Side-chain substitutions in a minibinder against a bacterial MmcQ/YjbR family DNA-binding protein

This site on a bacterial MmcQ/YjbR family DNA-binding protein sets a hydrophobic patch of methionine, leucine and phenylalanine beside a series of aspartates. A binder has to cover the nonpolar surface while leaving the nearby carboxylates either solvated or paired with polar partners.

Target sequence: MKREEIYEYVKKQYGTVPEYLWRESPESAVLRHPNGKWYAVIMQVEKSRLGLEGDTKVDIIDVKCDPDMVGLLTQTYGFLPGYHMNKKYWITMLLDGTVSEAKILDFLDMSYDLIDGNV

Starting binder sequence: SRAEDEAFLDSLRGNLAAEVRSNPERFGFSSAEEAERATGRSSGQSPSSQASKIFEENEEDPFVIRLRKLFARLERIRERRRRQ

Backbone model:
Amino acid sequence: MKREEIYEYVKKQYGTVPEYLWRESPESAVLRHPNGKWYAVIMQVEKSRLGLEGDTKVDIIDVKCDPDMVGLLTQTYGFLPGYHMNKKYWITMLLDGTVSEAKILDFLDMSYDLIDGNV
Amino acid sequence: SRAEDEAFLDSLRGNLAAEVRSNPERFGFSSAEEAERATGRSSGQSPSSQASKIFEENEEDPFVIRLRKLFARLERIRERRRRQ
């Protein structure tokens, strides 16, 4: 799933407009809940920094995750510990086709629900 | 789709089988050899069939509890998306 498709989904589903908060990384985007908290961060990262082979860059999405599930999910191909986020509460998904659109939306929606606090 | 949902759930069930093979006594097996026979592909059984027996016999195990919680949340999220 490409980042532009994620932006279309969250605009329609949640009214989210991406925020670009880093001058040194102008393509990095934050998806912010109306309560002010972040529920996703989208970045372009060198594969070597993710422990992957190659010098090319890949798009990633960081989402908040129930800490009880982080260890379980990061054993699954295409799921990584949260990149540049608190690894106790965040996971990373690759946006290169390794993780299906359905799964990306599952964990994106789950992150939004966690941040929303309506449990 | 339903096929993608089942493939992902089967992947998570595979993680359970791996946990069982790594911790045979915790899941009621007397040896790694016994656990490997129960969770290996040599039996001809699918990962989901093997997982069902393990879920039923180990309801209080922390790994099983977390996996069930994840399945339940995924089901609710996917159901909500289908209604929209």

All complexes described here are models, and the outcomes are predicted from them rather than measured.

The 84-residue binder initially engages the site through helices 1 and 4. On helix 1, Phe8 lies against target Phe79, Lys103 and Phe107. Helix 4 brings Leu70 and Leu74 to the hydrophobic patch and offers basic side chains to target Asp66, Asp106, Asp109 and Asp113. Each variant is made from, and compared with, the working design, meaning the best binder so far. All substitutions are in the binder.

(1) F63G+R68L+K69R, all in helix 4, is predicted to be deleterious. In the starting design, binder Phe63 rests on target Leu72, binder Lys69 pairs with target Asp66 and touches Met69, and binder Arg68 has no stable partner. The variant cannot be placed reliably on the target. Glycine removes an aromatic contact and may loosen the helix, but its effect cannot be separated from the other two.

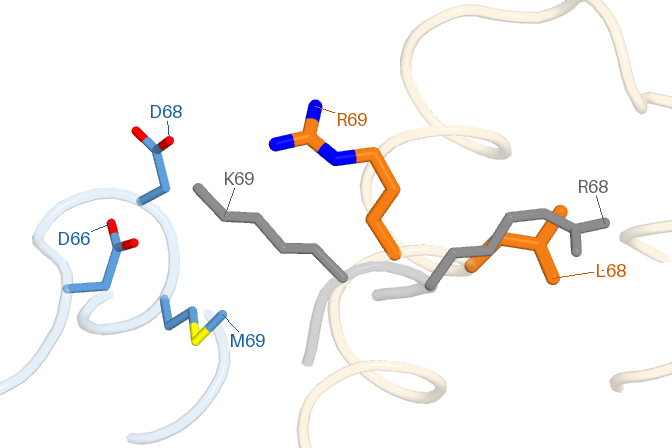
Binder substitutions K69R and R68L near target Asp66, Asp68 and Met69, with the variant overlaid on the earlier pose; old side chains are gray, new ones orange and target residues blue. Here and below, any dashes link polar atoms that lie close in one sampled model; only those that persist from model to model count as bonds in the text.

(2) E4Q+L74I+R78H is predicted to be beneficial and becomes the working design. On helix 1, Gln4 settles against target Ser100, which the glutamate only grazes. On helix 4, Ile74 merely brushes target Asp106 and Met110, whereas leucine packs against both and Phe107. Binder His78 replaces a salt bridge to target Asp106 with a hydrogen bond. Elsewhere, binder Leu12 reaches target Leu72, and binder Arg80 pairs with target Asp109. The gain belongs to the set as a whole.

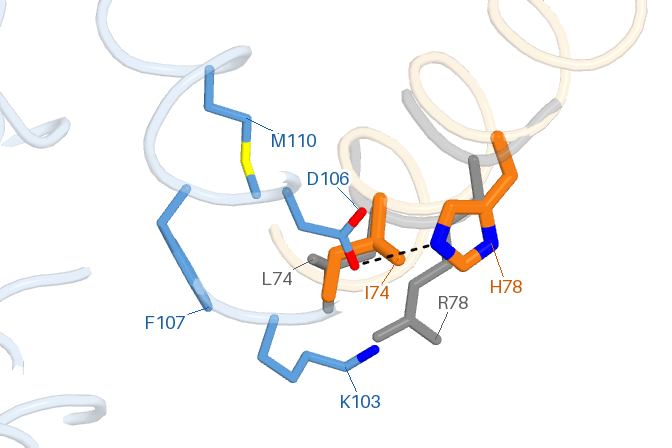
L74I and R78H in the binder, with target Lys103, Asp106, Phe107 and Met110.

(3) For D5N, in helix 1, the prediction is neutral. The salt bridge from binder Asp5 to target Lys103 becomes a hydrogen bond, suggesting that an uncharged polar partner serves this lysine about equally well. The working design keeps Asp5.

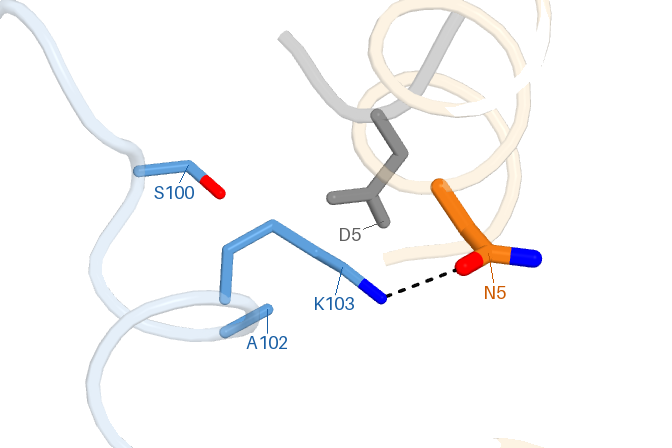
D5N beside target Ser100, Ala102 and Lys103.

(4) S11E+N15G+L70A is predicted to be strongly deleterious, and no dependable binding geometry emerges. Beforehand, binder Ser11 skims target Thr76 and Tyr77, binder Asn15 hydrogen-bonds to target Thr76 and the Leu72 backbone, and binder Leu70 covers target Met69 and Phe107. Glycine cannot make those side-chain hydrogen bonds and may destabilize helix 1, although this variant does not isolate any one substitution.

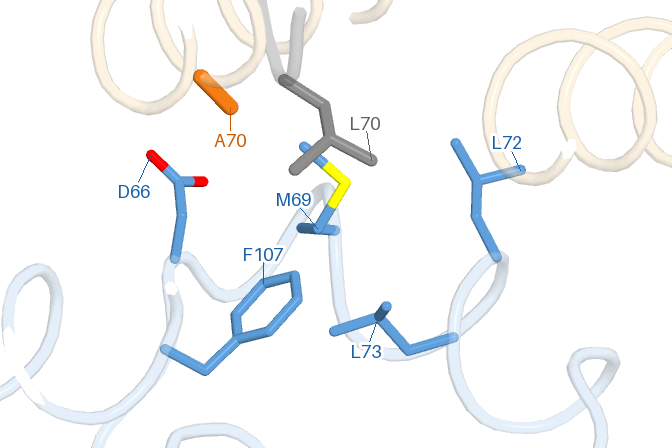
L70A among target Asp66, Met69, Leu72, Leu73 and Phe107.

(5) I77V, in helix 4, is predicted to make little difference and is not retained. Isoleucine contacts target Asp109 and Met110; valine keeps both contacts and also meets Asp106. A branched aliphatic side chain one carbon smaller apparently covers this edge of the patch adequately.

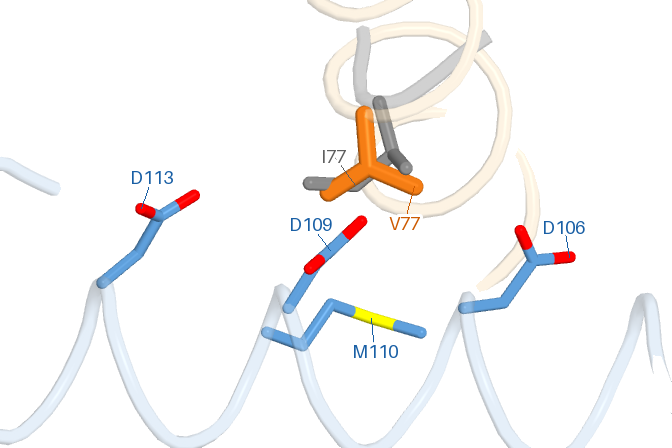
I77V with target Asp106, Asp109, Met110 and Asp113.

(6) The combination N15R+T39L+P62E has a strongly deleterious predicted effect. Binder Thr39, in helix 2, and Pro62, in helix 4, make no persistent target contact, so only Asn15 has interactions to lose: its hydrogen bonds to target Leu72 and Thr76. Arginine may be too long to reproduce them. The variant's placement is uncertain, however, and the other substitutions could act through the binder's fold.

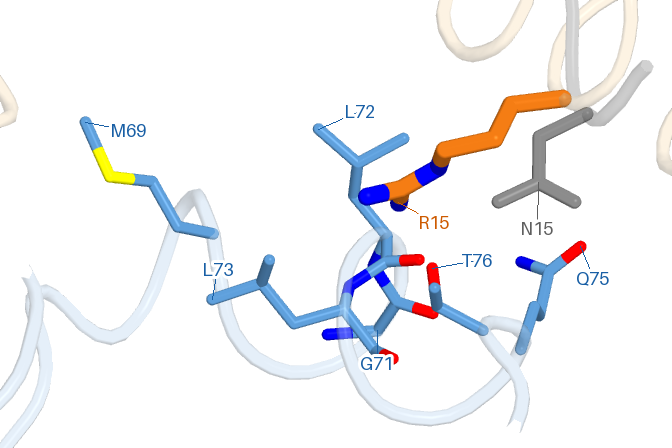
N15R, superposed on the earlier pose, with target Met69, Gly71, Leu72, Leu73, Gln75 and Thr76.

(7) L70A alone is predicted to be beneficial and is carried forward. Where leucine lies on target Met69 and Phe107, alanine sits against target Asp66, and the binder shifts. Helix 1 gains contacts, from Leu12 to target Leu73 and from binder Asn15 and Leu16 to target Leu72. Binder Phe63 and Leu67 leave that leucine, and binder Lys69 loses its salt bridge to target Asp66. The smaller side chain plausibly lets helix 1 seat more closely. The result also points to the other substitutions, or their combination with alanine, as the problem in variant 4.

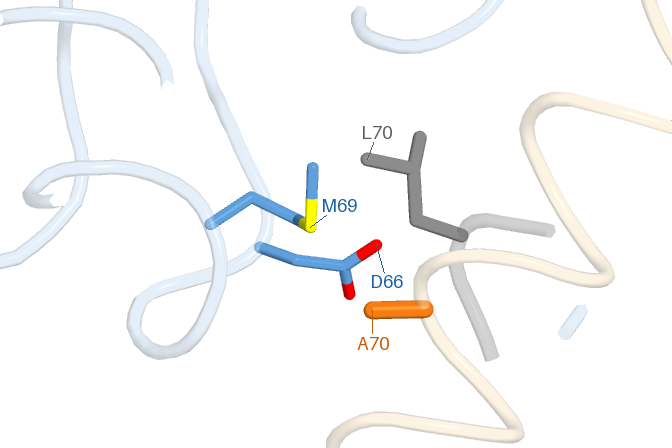
L70A near target Asp66 and Met69, with the previous binder overlaid on the new pose.

(8) H78R, which restores the starting residue, is predicted to be strongly deleterious. Arginine packs against target Asp106 and forms a salt bridge in place of histidine's hydrogen bond. Binder Leu67 regains target Leu72, while binder Asp5 loses both its pairing with target Lys103 and its proximity to the like-charged Asp106. These exchanges do not readily explain so large a penalty; the long, charged side chain may suit the shifted interface poorly.

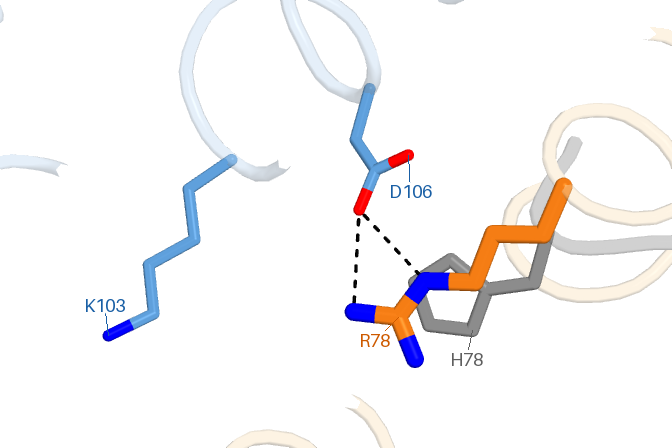
H78R alongside target Lys103 and Asp106.

(9) At the same position, H78I is predicted to be beneficial, and it enters the working design. Isoleucine gives up the hydrogen bond and makes only glancing contact with target Lys103 and Asp106. Binder Phe8 also loses target Leu73, and binder Arg81 loses a hydrogen bond to the target Leu105 backbone. The contacts do not account for the gain, though a compact nonpolar residue may be easier to accommodate here than a polar one that must shed water.

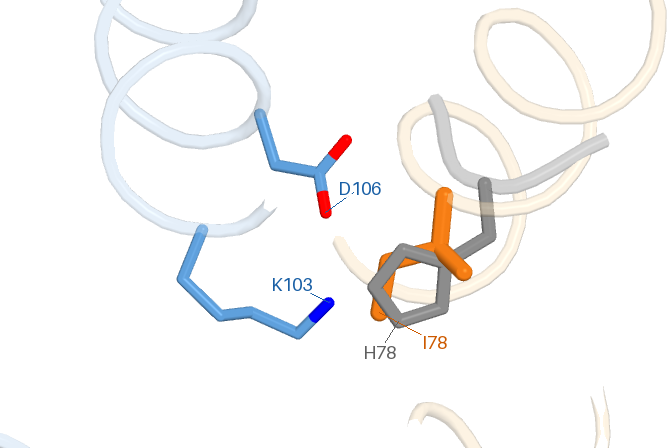
H78I alongside target Lys103 and Asp106.

(10) With F71K, in helix 4, the predicted outcome is strongly deleterious. Binder Phe71 lies across target Met69 and Leu72, and the lysine variant has no well-defined position on the target. The likely cause is the exchange of an aromatic ring for a charge that these nonpolar side chains cannot compensate.

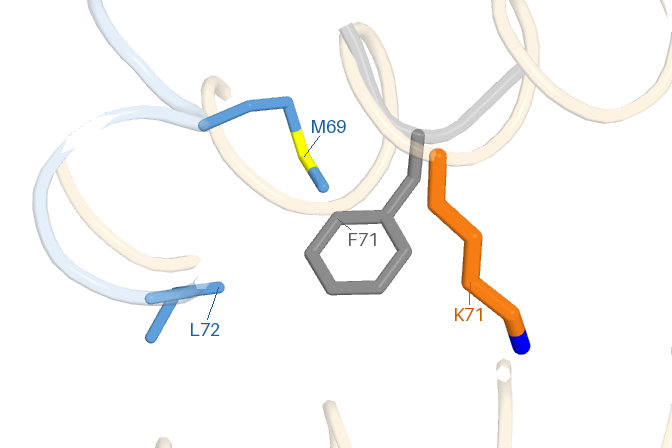
F71K with target Met69 and Leu72.

(11) I77V, now in a design containing Ala70 and Ile78, is again predicted to be neutral. Both side chains contact target Asp106 and Met110. Binder Phe8 and Ile78 gain packing with target Leu73 and Asp106, respectively, while binder Leu16 and Arg73 lose it with target Leu72 and Val119. These changes appear to balance, and Ile77 stays.

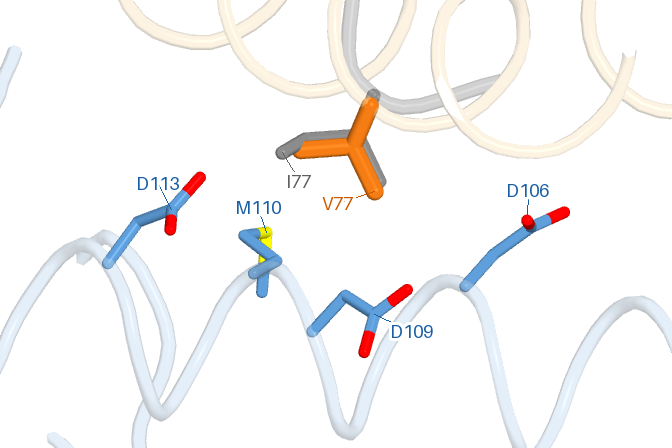
I77V amid target Asp106, Asp109, Met110 and Asp113.

(12) N15M+T39F+F63A is predicted to be strongly deleterious and yields no trustworthy complex. In the working design, Asn15 hydrogen-bonds to the target Leu72 backbone and lies against target Leu72 and Gln75. Binder Phe63 now touches target Asp68, and binder Thr39 still has no lasting contact. Methionine cannot supply the amide's hydrogen bond and alanine removes the ring, but the individual costs are unresolved.

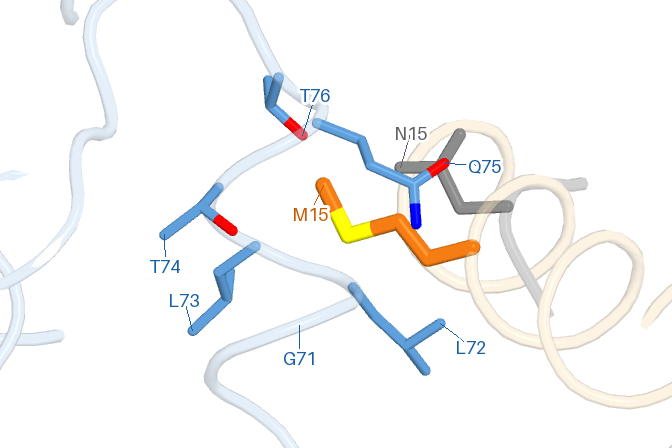
N15M, placed on the earlier pose, with target Gly71, Leu72, Leu73, Thr74, Gln75 and Thr76.

(13) The reversion A70L is strongly deleterious in the prediction. Leucine retains alanine's contacts with target Asp66 and Met69 and adds Asp68. Binder Ile78 also gains target Lys103, and binder Arg81 recovers its bond to the target Leu105 backbone. Binder Arg73, however, loses its salt bridge to target Asp66 and its contact with Leu114. Bulk at position 70 may displace this arginine one helical turn away, and the preference for alanine agrees with variant 7.

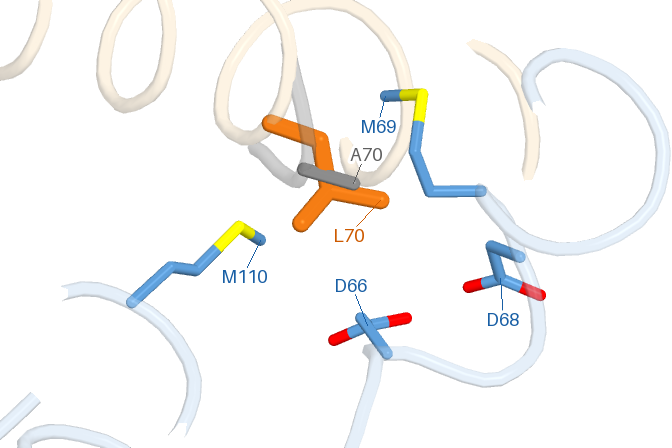
A70L next to target Asp66, Asp68, Met69 and Met110.

(14) For L12W+E19T+Q84S, a strongly deleterious effect is predicted, with the binder's orientation left unresolved. Binder Leu12 packs against target Leu72 and Leu73. The other two positions are peripheral: binder Glu19 grazes target Leu72 and Gln75, and the binder's terminal Gln84 grazes target Tyr9 and Gln13. Crowding by tryptophan is therefore a reasonable explanation, although it is not tested alone.

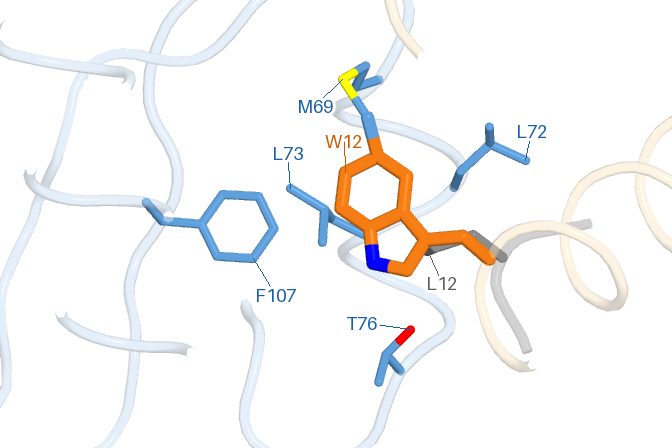
L12W with target Met69, Leu72, Leu73, Thr76 and Phe107.

(15) L12W+R66Y+A70N is predicted to be strongly deleterious, and the modeled arrangement is unreliable. Tryptophan again replaces the leucine facing target Leu72 and Leu73. Tyrosine cannot maintain the salt bridge from binder Arg66 to target Asp68, and asparagine adds bulk where alanine meets target Asp66 and Met69. Any of these could contribute.

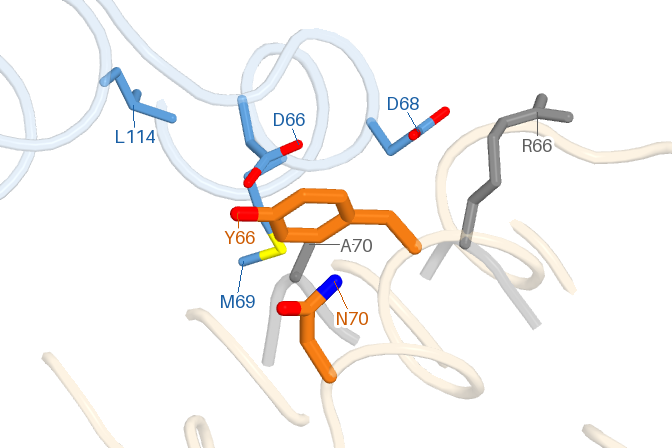
R66Y and A70N, overlaid on the earlier pose, with target Asp66, Asp68, Met69 and Leu114.

(16) L16G, in helix 1, is predicted to be deleterious. Packing against target Leu72 dwindles to a marginal contact, and binder Ala70 loses target Asp66, although binder Phe8 gains target Leu73. Because the Leu16 contact also disappears in the neutral variant 11, glycine's low helix propensity may matter more than the lost packing.

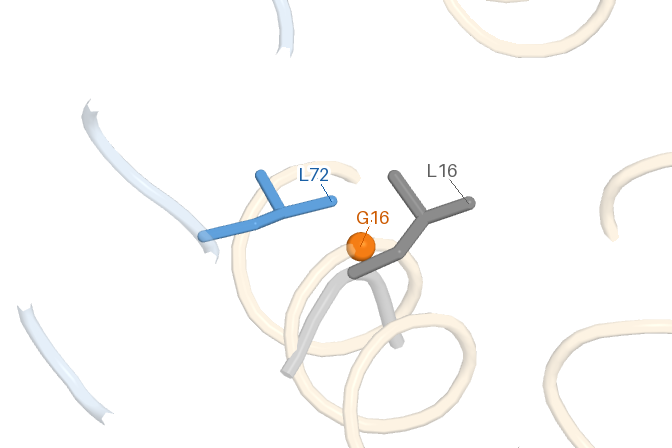
L16G beside target Leu72.

(17) R80T, late in helix 4, is predicted to be essentially neutral and is not adopted. The salt bridge to target Asp113 disappears, threonine finds no consistent partner, and binder Leu16 parts from target Leu72. This ion pair seems to add little, perhaps because water competes effectively for both charges.

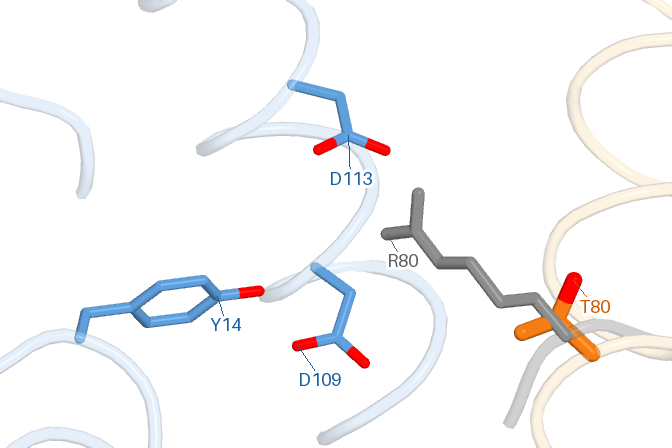
R80T with target Tyr14, Asp109 and Asp113.

(18) N15P+G44S+P62E is predicted to be strongly deleterious, leaving no credible placement on the target. Neither binder Gly44, in a loop, nor Pro62 contacts the target consistently. Proline at position 15 removes the amide that engages target Leu72 and Gln75 and may kink helix 1. That is a plausible cause, though effects of the other substitutions on the fold cannot be excluded.

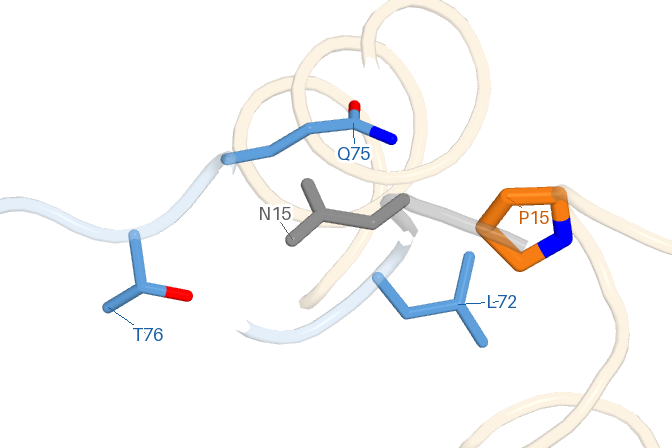
N15P, superposed on the earlier pose, with target Leu72, Gln75 and Thr76.

The best design overall is variant 9, which differs from the start by E4Q+L70A+L74I+R78I. Together these substitutions are predicted to be strongly beneficial, and the interface is modeled with confidence.

Final binder sequence: SRAQDEAFLDSLRGNLAAEVRSNPERFGFSSAEEAERATGRSSGQSPSSQASKIFEENEEDPFVIRLRKAFARIERIIERRRRQ

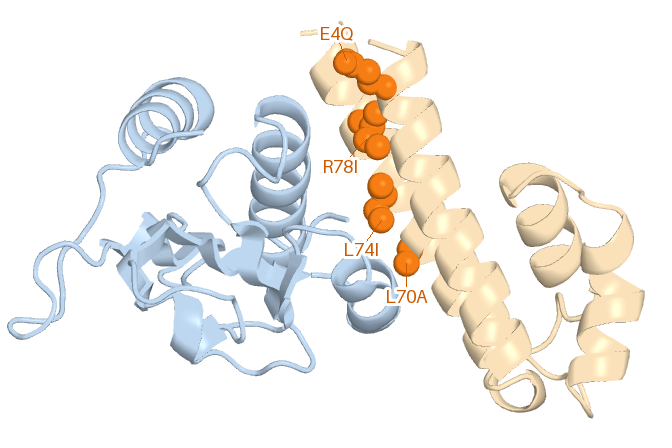
The whole final complex, with the target in pale blue, the binder in pale orange and the side chains that differ from the start as orange spheres.

The predictions favor a binder that covers the hydrophobic patch with two helices. On helix 1, Phe8 meets target Phe79, Lys103 and Phe107, while binder Leu12 and Leu16 supply aliphatic surface around target Leu72. Binder Asn15 adds a hydrogen bond to the target backbone; every variant replacing it fares much worse, although each carries other substitutions. On helix 4, the favored pattern is a small residue at position 70, a phenylalanine at 71 against target Met69 and Leu72, and branched aliphatic residues at 74, 77 and 78, with valine or isoleucine serving at 77.

Around this core, binder Arg66 pairs with target Asp68, binder Arg73 with target Asp66, and binder Arg81 with target Asp106 and Asp109. None of these arginines is tested singly, whereas the salt bridges from binder positions 5 and 80 each appear dispensable. The predictions disfavor leucine at 70, lysine at 71, glycine at 16 and, less certainly, tryptophan at 12. They also disfavor arginine at 78 despite its salt bridge, so a target carboxylate does not always call for a positive charge opposite it.